Researcher: The target is a phage ABA sandwich domain-containing protein, or possibly one domain of it: MSLSDEIKAALEADSDLMDYLTGGIYNDVEEINRQNTPEAFDANGELEPCALIKLGTESKLRSGILNSVNTPITIYFYQRAGYNIIEPAMDLAYVDLNDKKIGSHVWNIEYDIAVHQQRDTALDCALGSLRFVAKRMREIEVAGS

The starting design is a 63-residue minibinder: DDWREEFRLLFIYYLDGIKTGSASPARLAEYRRLARRFIRKFRVSRRLARRIYRRAARWVARN

A model of the two together, with the target as the first chain:
């Protein structure tokens, strides 16, 4: 499973979070829209509260000793109007991911920053985001390992 | 970026490898060699190394 799949699974395990995010949590798509994420919209075509996970550029940490990597993670939260659903959802996602081991790899995920009370102009909706950083040591090849 | 976080990450892998049984003796020996390289390269005091190790141990115990 990819890192974004593991993050999605970790968040989906939180039933309180999923009660807020009735439109679901998505990864591996460029944007929330009716073509790619039809379940994010209700029967009337109106956006339901939902989230999108995006990974940033993986980069190498610089000790010169390990093959450690650093991957930025941004989670976008969307709500048709107002922020009363996505603000609590962002609080829960913070608790779910900060300083956690995620998935089968030893990812150390740490909170970085939140952006509150923005708008997504394409969807004409409320927007918020959380950013984390995931750290991993790439495997070291050792004889007999 | 801060080499301290990479050093902590090395200790995390070492301790998780012991806890889960996923690391061979050869793998654990290699992690110890890498830890000695950190200590030499960054001139890490015993006190600082113990502090970083304890942070890693707490994380592994919780996760």
């Amino acid at each position: 499973m990819s890192l974004s799949d593991e993050i999605k699974a970790a968040l989906e395990a939180d039933s309180d979070l999923m009660d807020y995010l009735t439109g679901g949590i998505y990864n591996d798509v460029e944007e929330i829209n009716r073509q790619n994420t039809p379940e994010a919209f209700d029967a009337n075509g109106e956006l339901e509260p939902c989230a999108l996970i995006k990974l940033g550029t993986e980069s190498k940490l610089r000790s010169g000793i390990l093959n450690s990597v650093n991957t930025p993670i941004t989670i976008y939260f969307y709500q048709r109007a107002g922020y009363n659903i996505i603000e609590p959802a962002m609080d829960l996602a913070y608790v779910d991911l900060n300083d956690k081991k995620i998935g089968s790899h030893v990812w150390n995920i740490e909170y970085d920053i939140a952006v509150h009370q923005q708008r997504d102009t394409a969807l004409d909706c409320a927007l918020g985001s959380l950013r984390f950083v995931a750290k991993r040591m790439r495997e070291i090849e050792v004889a007999g390992s | 970026d801060d080499w301290r976080e990479e050093f902590r990450l090395l200790f995390i892998y070492y301790l998780d490898g012991i806890k889960t049984g996923s690391a061979s003796p050869a793998r654990l020996a290699e992690y110890r060699r890498l830890a000695r390289r950190f200590i030499r390269k960054f001139r890490v005091s015993r006190r600082l190394a113990r502090r970083i190790y304890r942070r890693a141990a707490r994380w592994v115990a919780r996760n």

Where does it sit?

Modeller: Its three helices meet target loops around Ser63, Lys101 and Val106, and strands carrying Asn108, Glu110 and Lys135 to Met137. Every structure and binding outcome here is a prediction, with nothing measured. Each variant mutates the reference, the best binder so far.

Researcher: What about tyrosine 13 to tryptophan with asparagine 63 to aspartate?

Modeller: The pair is predicted to be harmful. Tyr13 hydrogen-bonds to the backbone of target Val106 and Met137, and Asn63 to that of Lys101. Tryptophan may fit poorly, but the variant has no reliable placement to inspect.

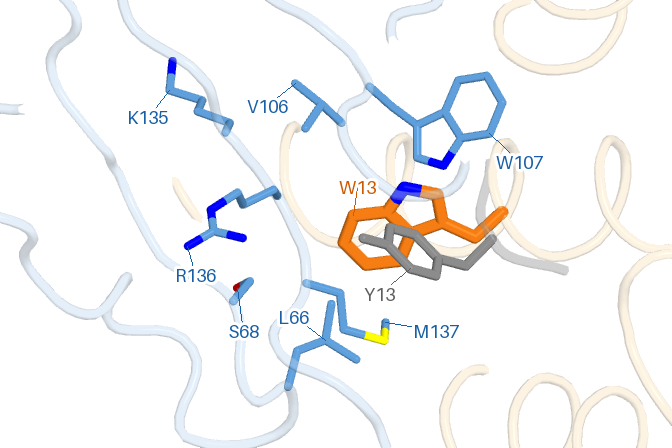
Tyrosine 13 to tryptophan near target Val106 and Met137, with the old side chain gray, the new orange and target residues blue. Throughout, dashed lines are the polar contacts of just the one model drawn; a bond that most other predictions lack is treated as absent in the text.

Researcher: Glutamate 30 to leucine and phenylalanine 42 to serine?

Modeller: That scores below the reference. Glu30 rests on target Val142, whereas leucine only grazes Glu141. Little Ser42 loses the ring's contact with target Ser63, so reduced packing may be the cost.

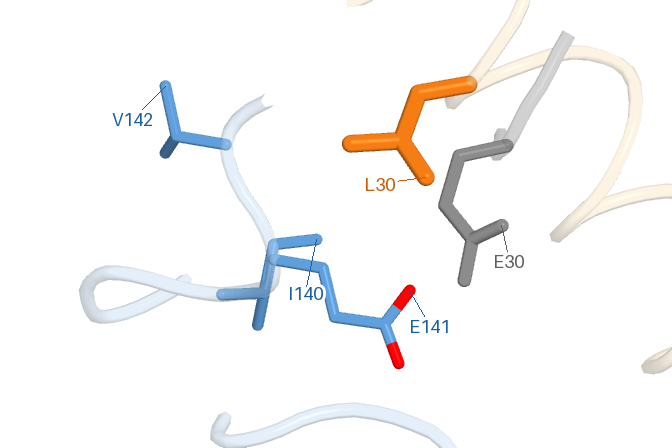
Glutamate 30 to leucine near target Glu141 and Val142.

Researcher: Glutamate 6 to aspartate, with leucine 9 to lysine?

Modeller: Computed binding goes down, and the binder's position becomes uncertain. Shorter aspartate may miss Glu6's hydrogen bonds to target Arg62, Ser63 and Ser68. Lysine also brings positive charge where Leu9 lies against target Lys135 and Arg136.

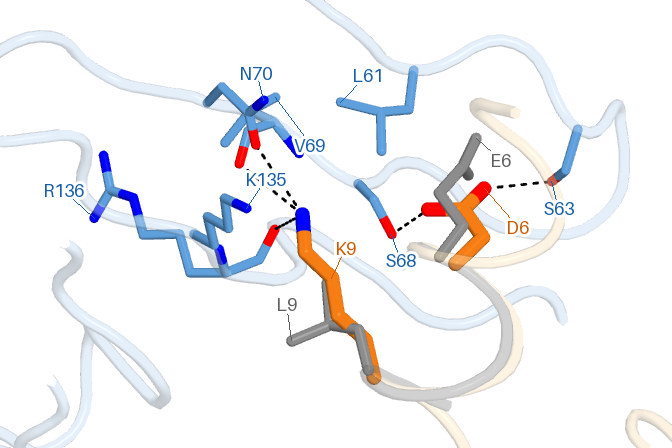
Glutamate 6 to aspartate and leucine 9 to lysine near target Ser63 and Lys135.

Researcher: Glutamate 6 to tryptophan plus tyrosine 31 to leucine?

Modeller: This scores far below the reference, with no dependable binding geometry. Tryptophan cannot accept hydrogen bonds as glutamate does, and leucine removes a ring lying on target Met137 and Ile140. Either could matter.

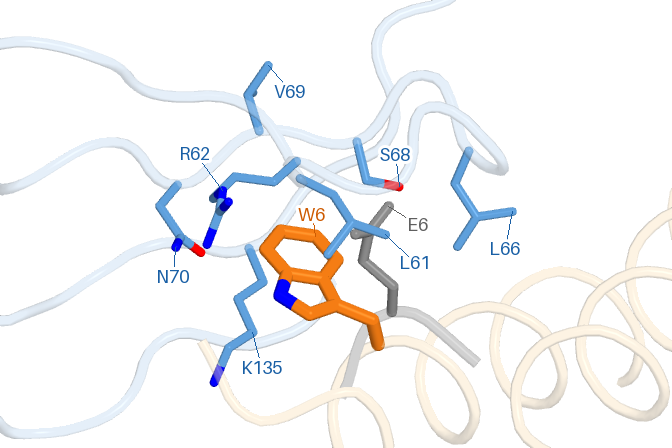
Glutamate 6 to tryptophan near target Leu61 and Ser68.

Researcher: Isoleucine 12 to methionine and tyrosine 13 to histidine?

Modeller: The modelled interface improves, making this the reference. Ile12 only brushes target Val106, while longer, flexible methionine lies against both Val106 and Asn108. His13 keeps contact with target Val106 and Met137 without tyrosine's hydrogen bonds. Methionine's reach may outweigh that and some lost helix 2 packing, though neither mutation is isolated.

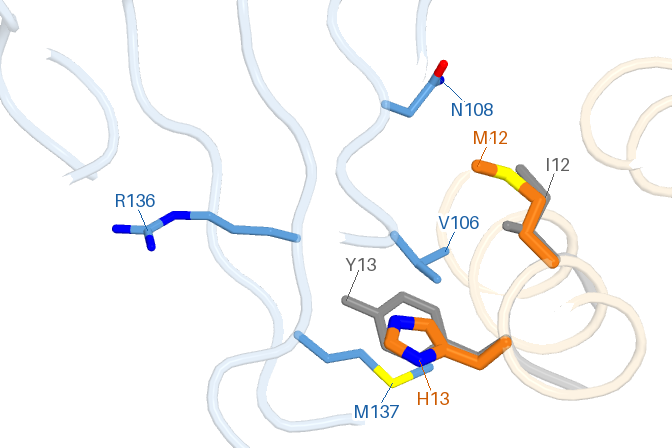
Isoleucine 12 to methionine and tyrosine 13 to histidine beside target Val106, Asn108 and Met137.

Researcher: Tyrosine 31 and leucine 34, both to phenylalanine?

Modeller: The variant is inferior by the score. Phe31 gains target Ile140, and Phe34 adds Leu66 to leucine's contact with Ile65. However, binder Glu6 loses its hydrogen bond to target Arg62, so the rings may shift the binder.

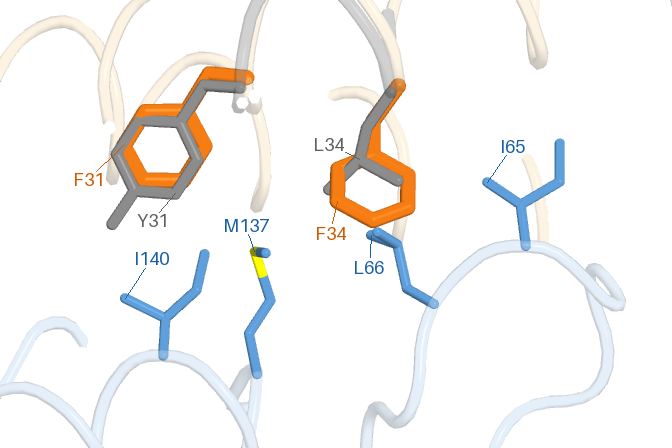
Tyrosine 31 and leucine 34 to phenylalanine near target Ile65, Leu66 and Ile140.

Researcher: Glutamate 6 to arginine with leucine 9 to valine?

Modeller: Computed binding goes down sharply. Arg6 touches target Leu61 and Ser68 but makes none of glutamate's hydrogen bonds. Shorter Val9 keeps target Arg136 while losing Lys135 and Met137. Both changes plausibly loosen helix 1.

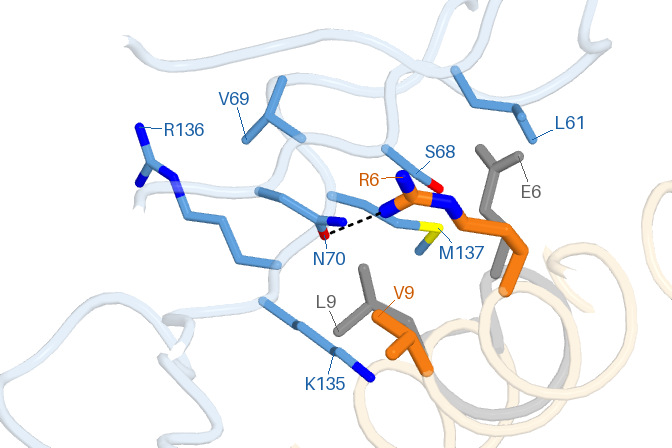
Glutamate 6 to arginine and leucine 9 to valine near target Ser68 and Arg136.

Researcher: Arginine 27 to isoleucine and tryptophan 59 to tyrosine?

Modeller: They are predicted to be harmful together. Neither residue at 27 holds a steady contact. Tyr59 trades tryptophan's backbone hydrogen bond to target Asp99 for bonds to Lys100, Lys101 and Trp107, and leaves Val106. The larger ring's nonpolar cover may matter more than added bonds.

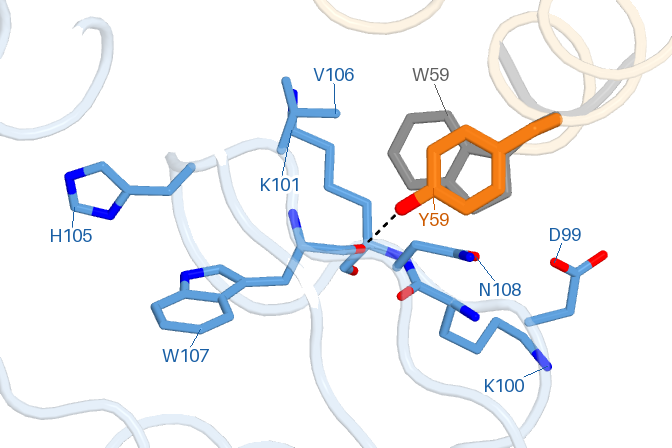
Tryptophan 59 to tyrosine near target Asp99, Lys101 and Val106.

Researcher: Histidine 13 to arginine, alongside aspartate 16 to glutamate?

Modeller: The modelled interface deteriorates. Arg13 still meets target Val106 and Met137, and Glu16 preserves the salt bridge to Lys101. But binder residues 12 and 16 both lose target Val106, perhaps displaced by the long arginine.

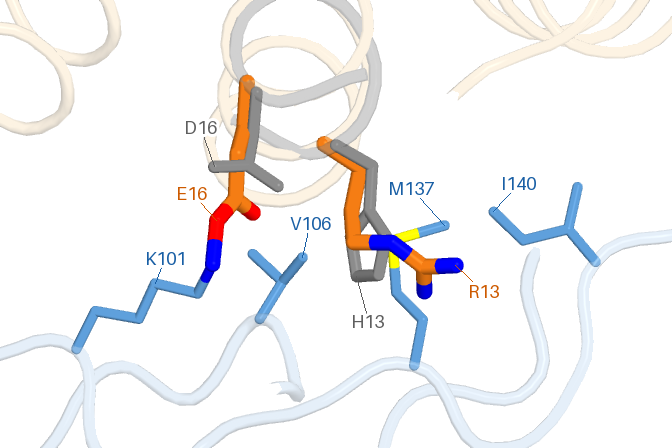
Histidine 13 to arginine and aspartate 16 to glutamate near target Lys101 and Val106.

Researcher: Aspartate 16 to asparagine and arginine 37 to glutamate?

Modeller: That scores below the reference. Neutral Asn16 replaces the salt bridge to target Lys101 with a hydrogen bond, probably a weaker attraction. Glu37 rests on target Ile65 as arginine does, though its reversed charge could contribute.

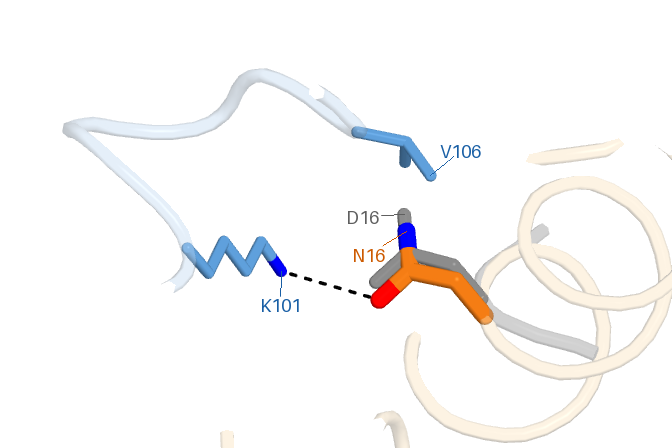
Aspartate 16 to asparagine beside target Lys101 and Val106.

Researcher: Tryptophan 3 to asparagine with glutamate 6 to histidine?

Modeller: This one is inferior by the score. Position 3 only skims the target either way. His6 retains hydrogen bonds to target Arg62, Ser63 and Ser68, losing the one to Ser63's backbone but gaining contact with Leu66. The contacts offer no clear explanation.

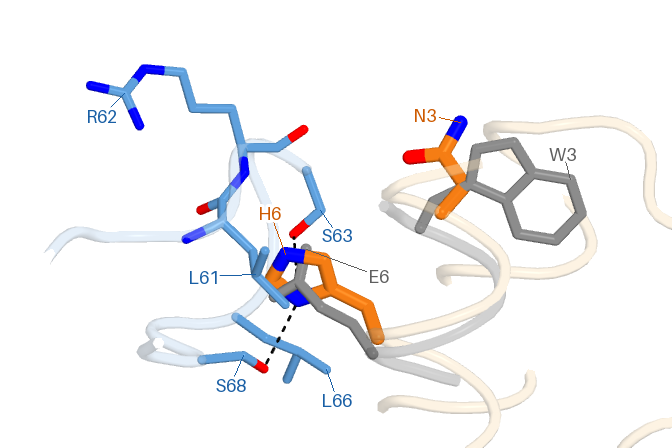
Tryptophan 3 to asparagine and glutamate 6 to histidine near target Arg62, Ser63 and Ser68.

Researcher: Leucine 10 to phenylalanine and arginine 27 to tyrosine?

Modeller: The modelled interface deteriorates badly. Phe10 keeps leucine's target partners, Leu66 and Met137, and Tyr27 gains Glu139, Ile140 and Val142. Yet binder Met12 leaves target Val106, and binder Arg8 nears the like charge of target Lys135. The added bulk may push helix 1 out of place.

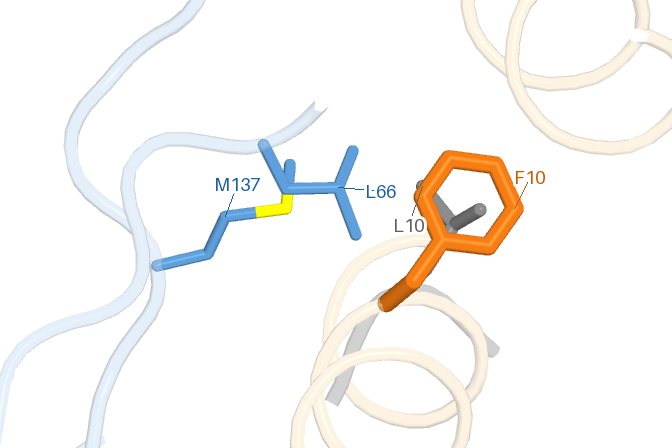
Leucine 10 to phenylalanine between target Leu66 and Met137.

Researcher: Leucine 10 to alanine plus phenylalanine 38 to leucine?

Modeller: Computed binding goes down. Ala10 loses target Met137 and scarcely reaches Leu66, while Leu38 keeps Ile65 and Leu66 but loses Ser63. The smaller side chains probably underfill this hydrophobic patch.

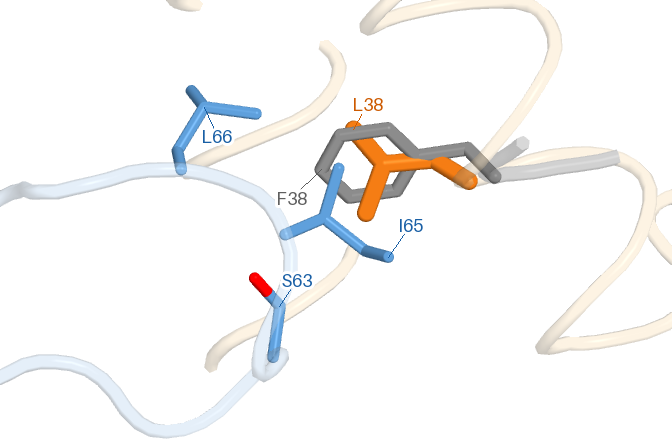
Phenylalanine 38 to leucine beside target Ser63, Ile65 and Leu66.

Researcher: Aspartate 16 to valine and phenylalanine 38 to aspartate?

Modeller: The pair is predicted to be very harmful, leaving no trustworthy placement. Valine cannot form a salt bridge with target Lys101, and aspartate would put a charge against nonpolar Ile65 and Leu66, likely a costly burial.

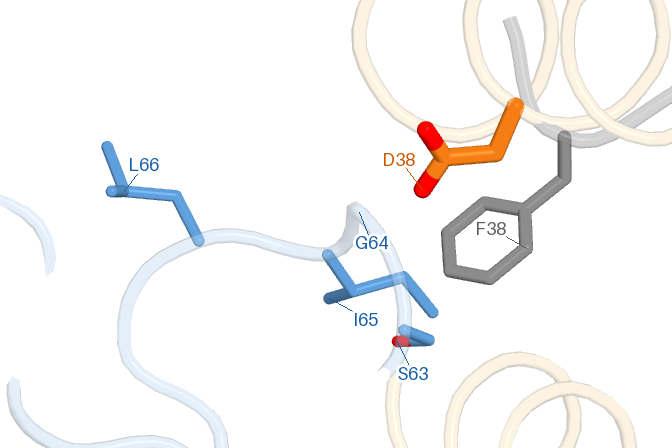
Phenylalanine 38 to aspartate near target Ile65 and Leu66.

Researcher: Glutamate 6 to arginine, now with arginine 62 to lysine?

Modeller: It scores far below the reference, and its docking is uncertain. Lysine keeps the charge that binder Arg62 pairs with target Asp99, so suspicion falls more on arginine disrupting Glu6's hydrogen bonds.

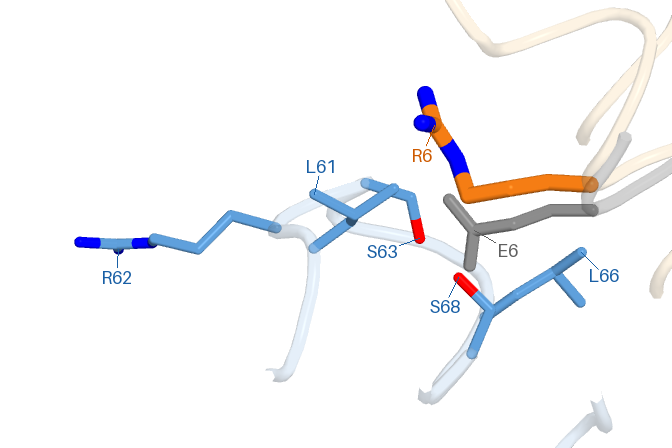
Glutamate 6 to arginine near target Ser63 and Ser68.

Researcher: Glutamate 5 to methionine with aspartate 16 to glutamate?

Modeller: Computed binding goes up, and both mutations enter the reference. Glu5 sits near negative target Glu110; methionine removes that repulsion, keeps Lys135 and adds Asn108. Glu16 retains target Lys101 and Val106, and binder Arg55 gains salt bridges to target Asp99 and Glu110. Glu16 also appears in an inferior variant, so its effect may depend on its companion.

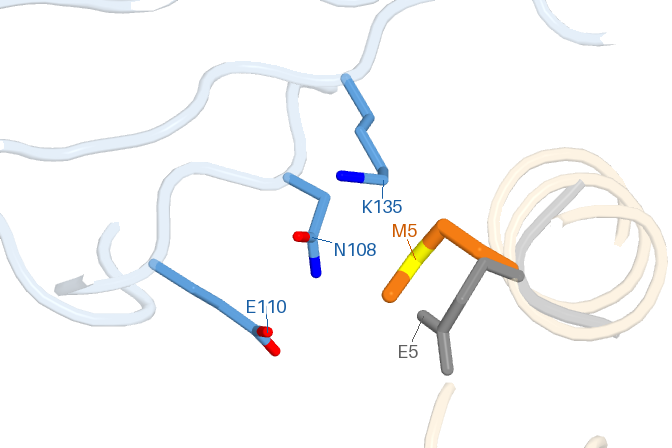
Glutamate 5 to methionine near target Asn108, Glu110 and Lys135.

Researcher: Arginine 8 to tyrosine and alanine 61 to arginine?

Modeller: The variant is superior by the score and becomes the reference. Position 8 exchanges a salt bridge to target Glu110 for ring packing on Asn108, while position 61 has no steady contact either way. Binder Asp2 takes over Glu6's hydrogen bond to target Arg62. The ring may help, but binder Leu10 and Leu34 lose contacts, so the cause is unclear.

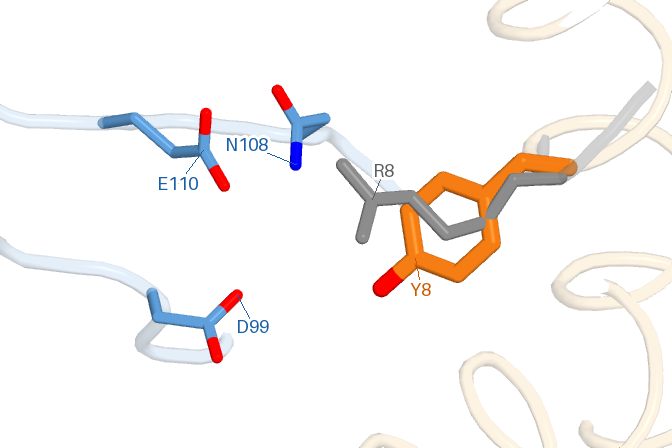
Arginine 8 to tyrosine near target Asn108 and Glu110.

Researcher: Which design is best overall?

Modeller: This reference, carrying Met5, Tyr8, Met12, His13, Glu16 and Arg61. It scores far above the start, with a confidently predicted interface: DDWRMEFYLLFMHYLEGIKTGSASPARLAEYRRLARRFIRKFRVSRRLARRIYRRAARWVRRN

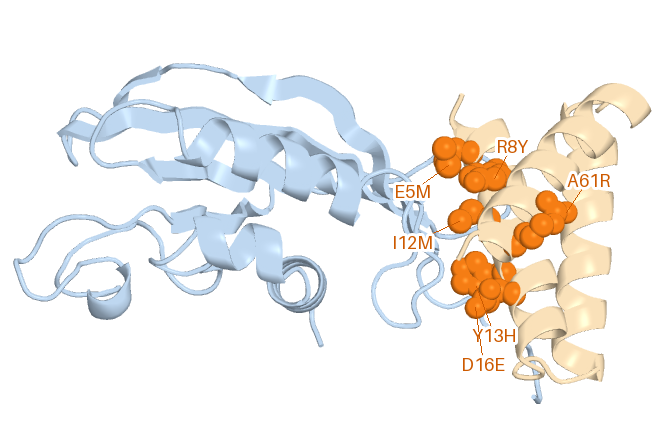
The final complex, target pale blue and binder pale orange, with side chains that differ from the start as orange spheres.

Researcher: What does this target want from a binder?

Modeller: Mutations come in pairs, so individual preferences are inferences. On helix 1, the predictions favor Glu6 hydrogen-bonding to target Ser63 and Ser68, leucines at 9 and 10, and an acid at 16 facing target Lys101. They favor uncharged packing from binder Met5, Tyr8, Met12 and His13 across target Val106, Asn108, Lys135 and Met137. Elsewhere, they favor large aromatics: binder Phe38 over target Ile65 and Leu66, and binder Trp59 between target Asp99 and Val106.

They argue against replacing Glu6, bulkier residues at 10 or 13, neutralizing 16, and shrinking or charging 38. Extra contacts alone do not ensure better predicted binding, especially when established ones slip away.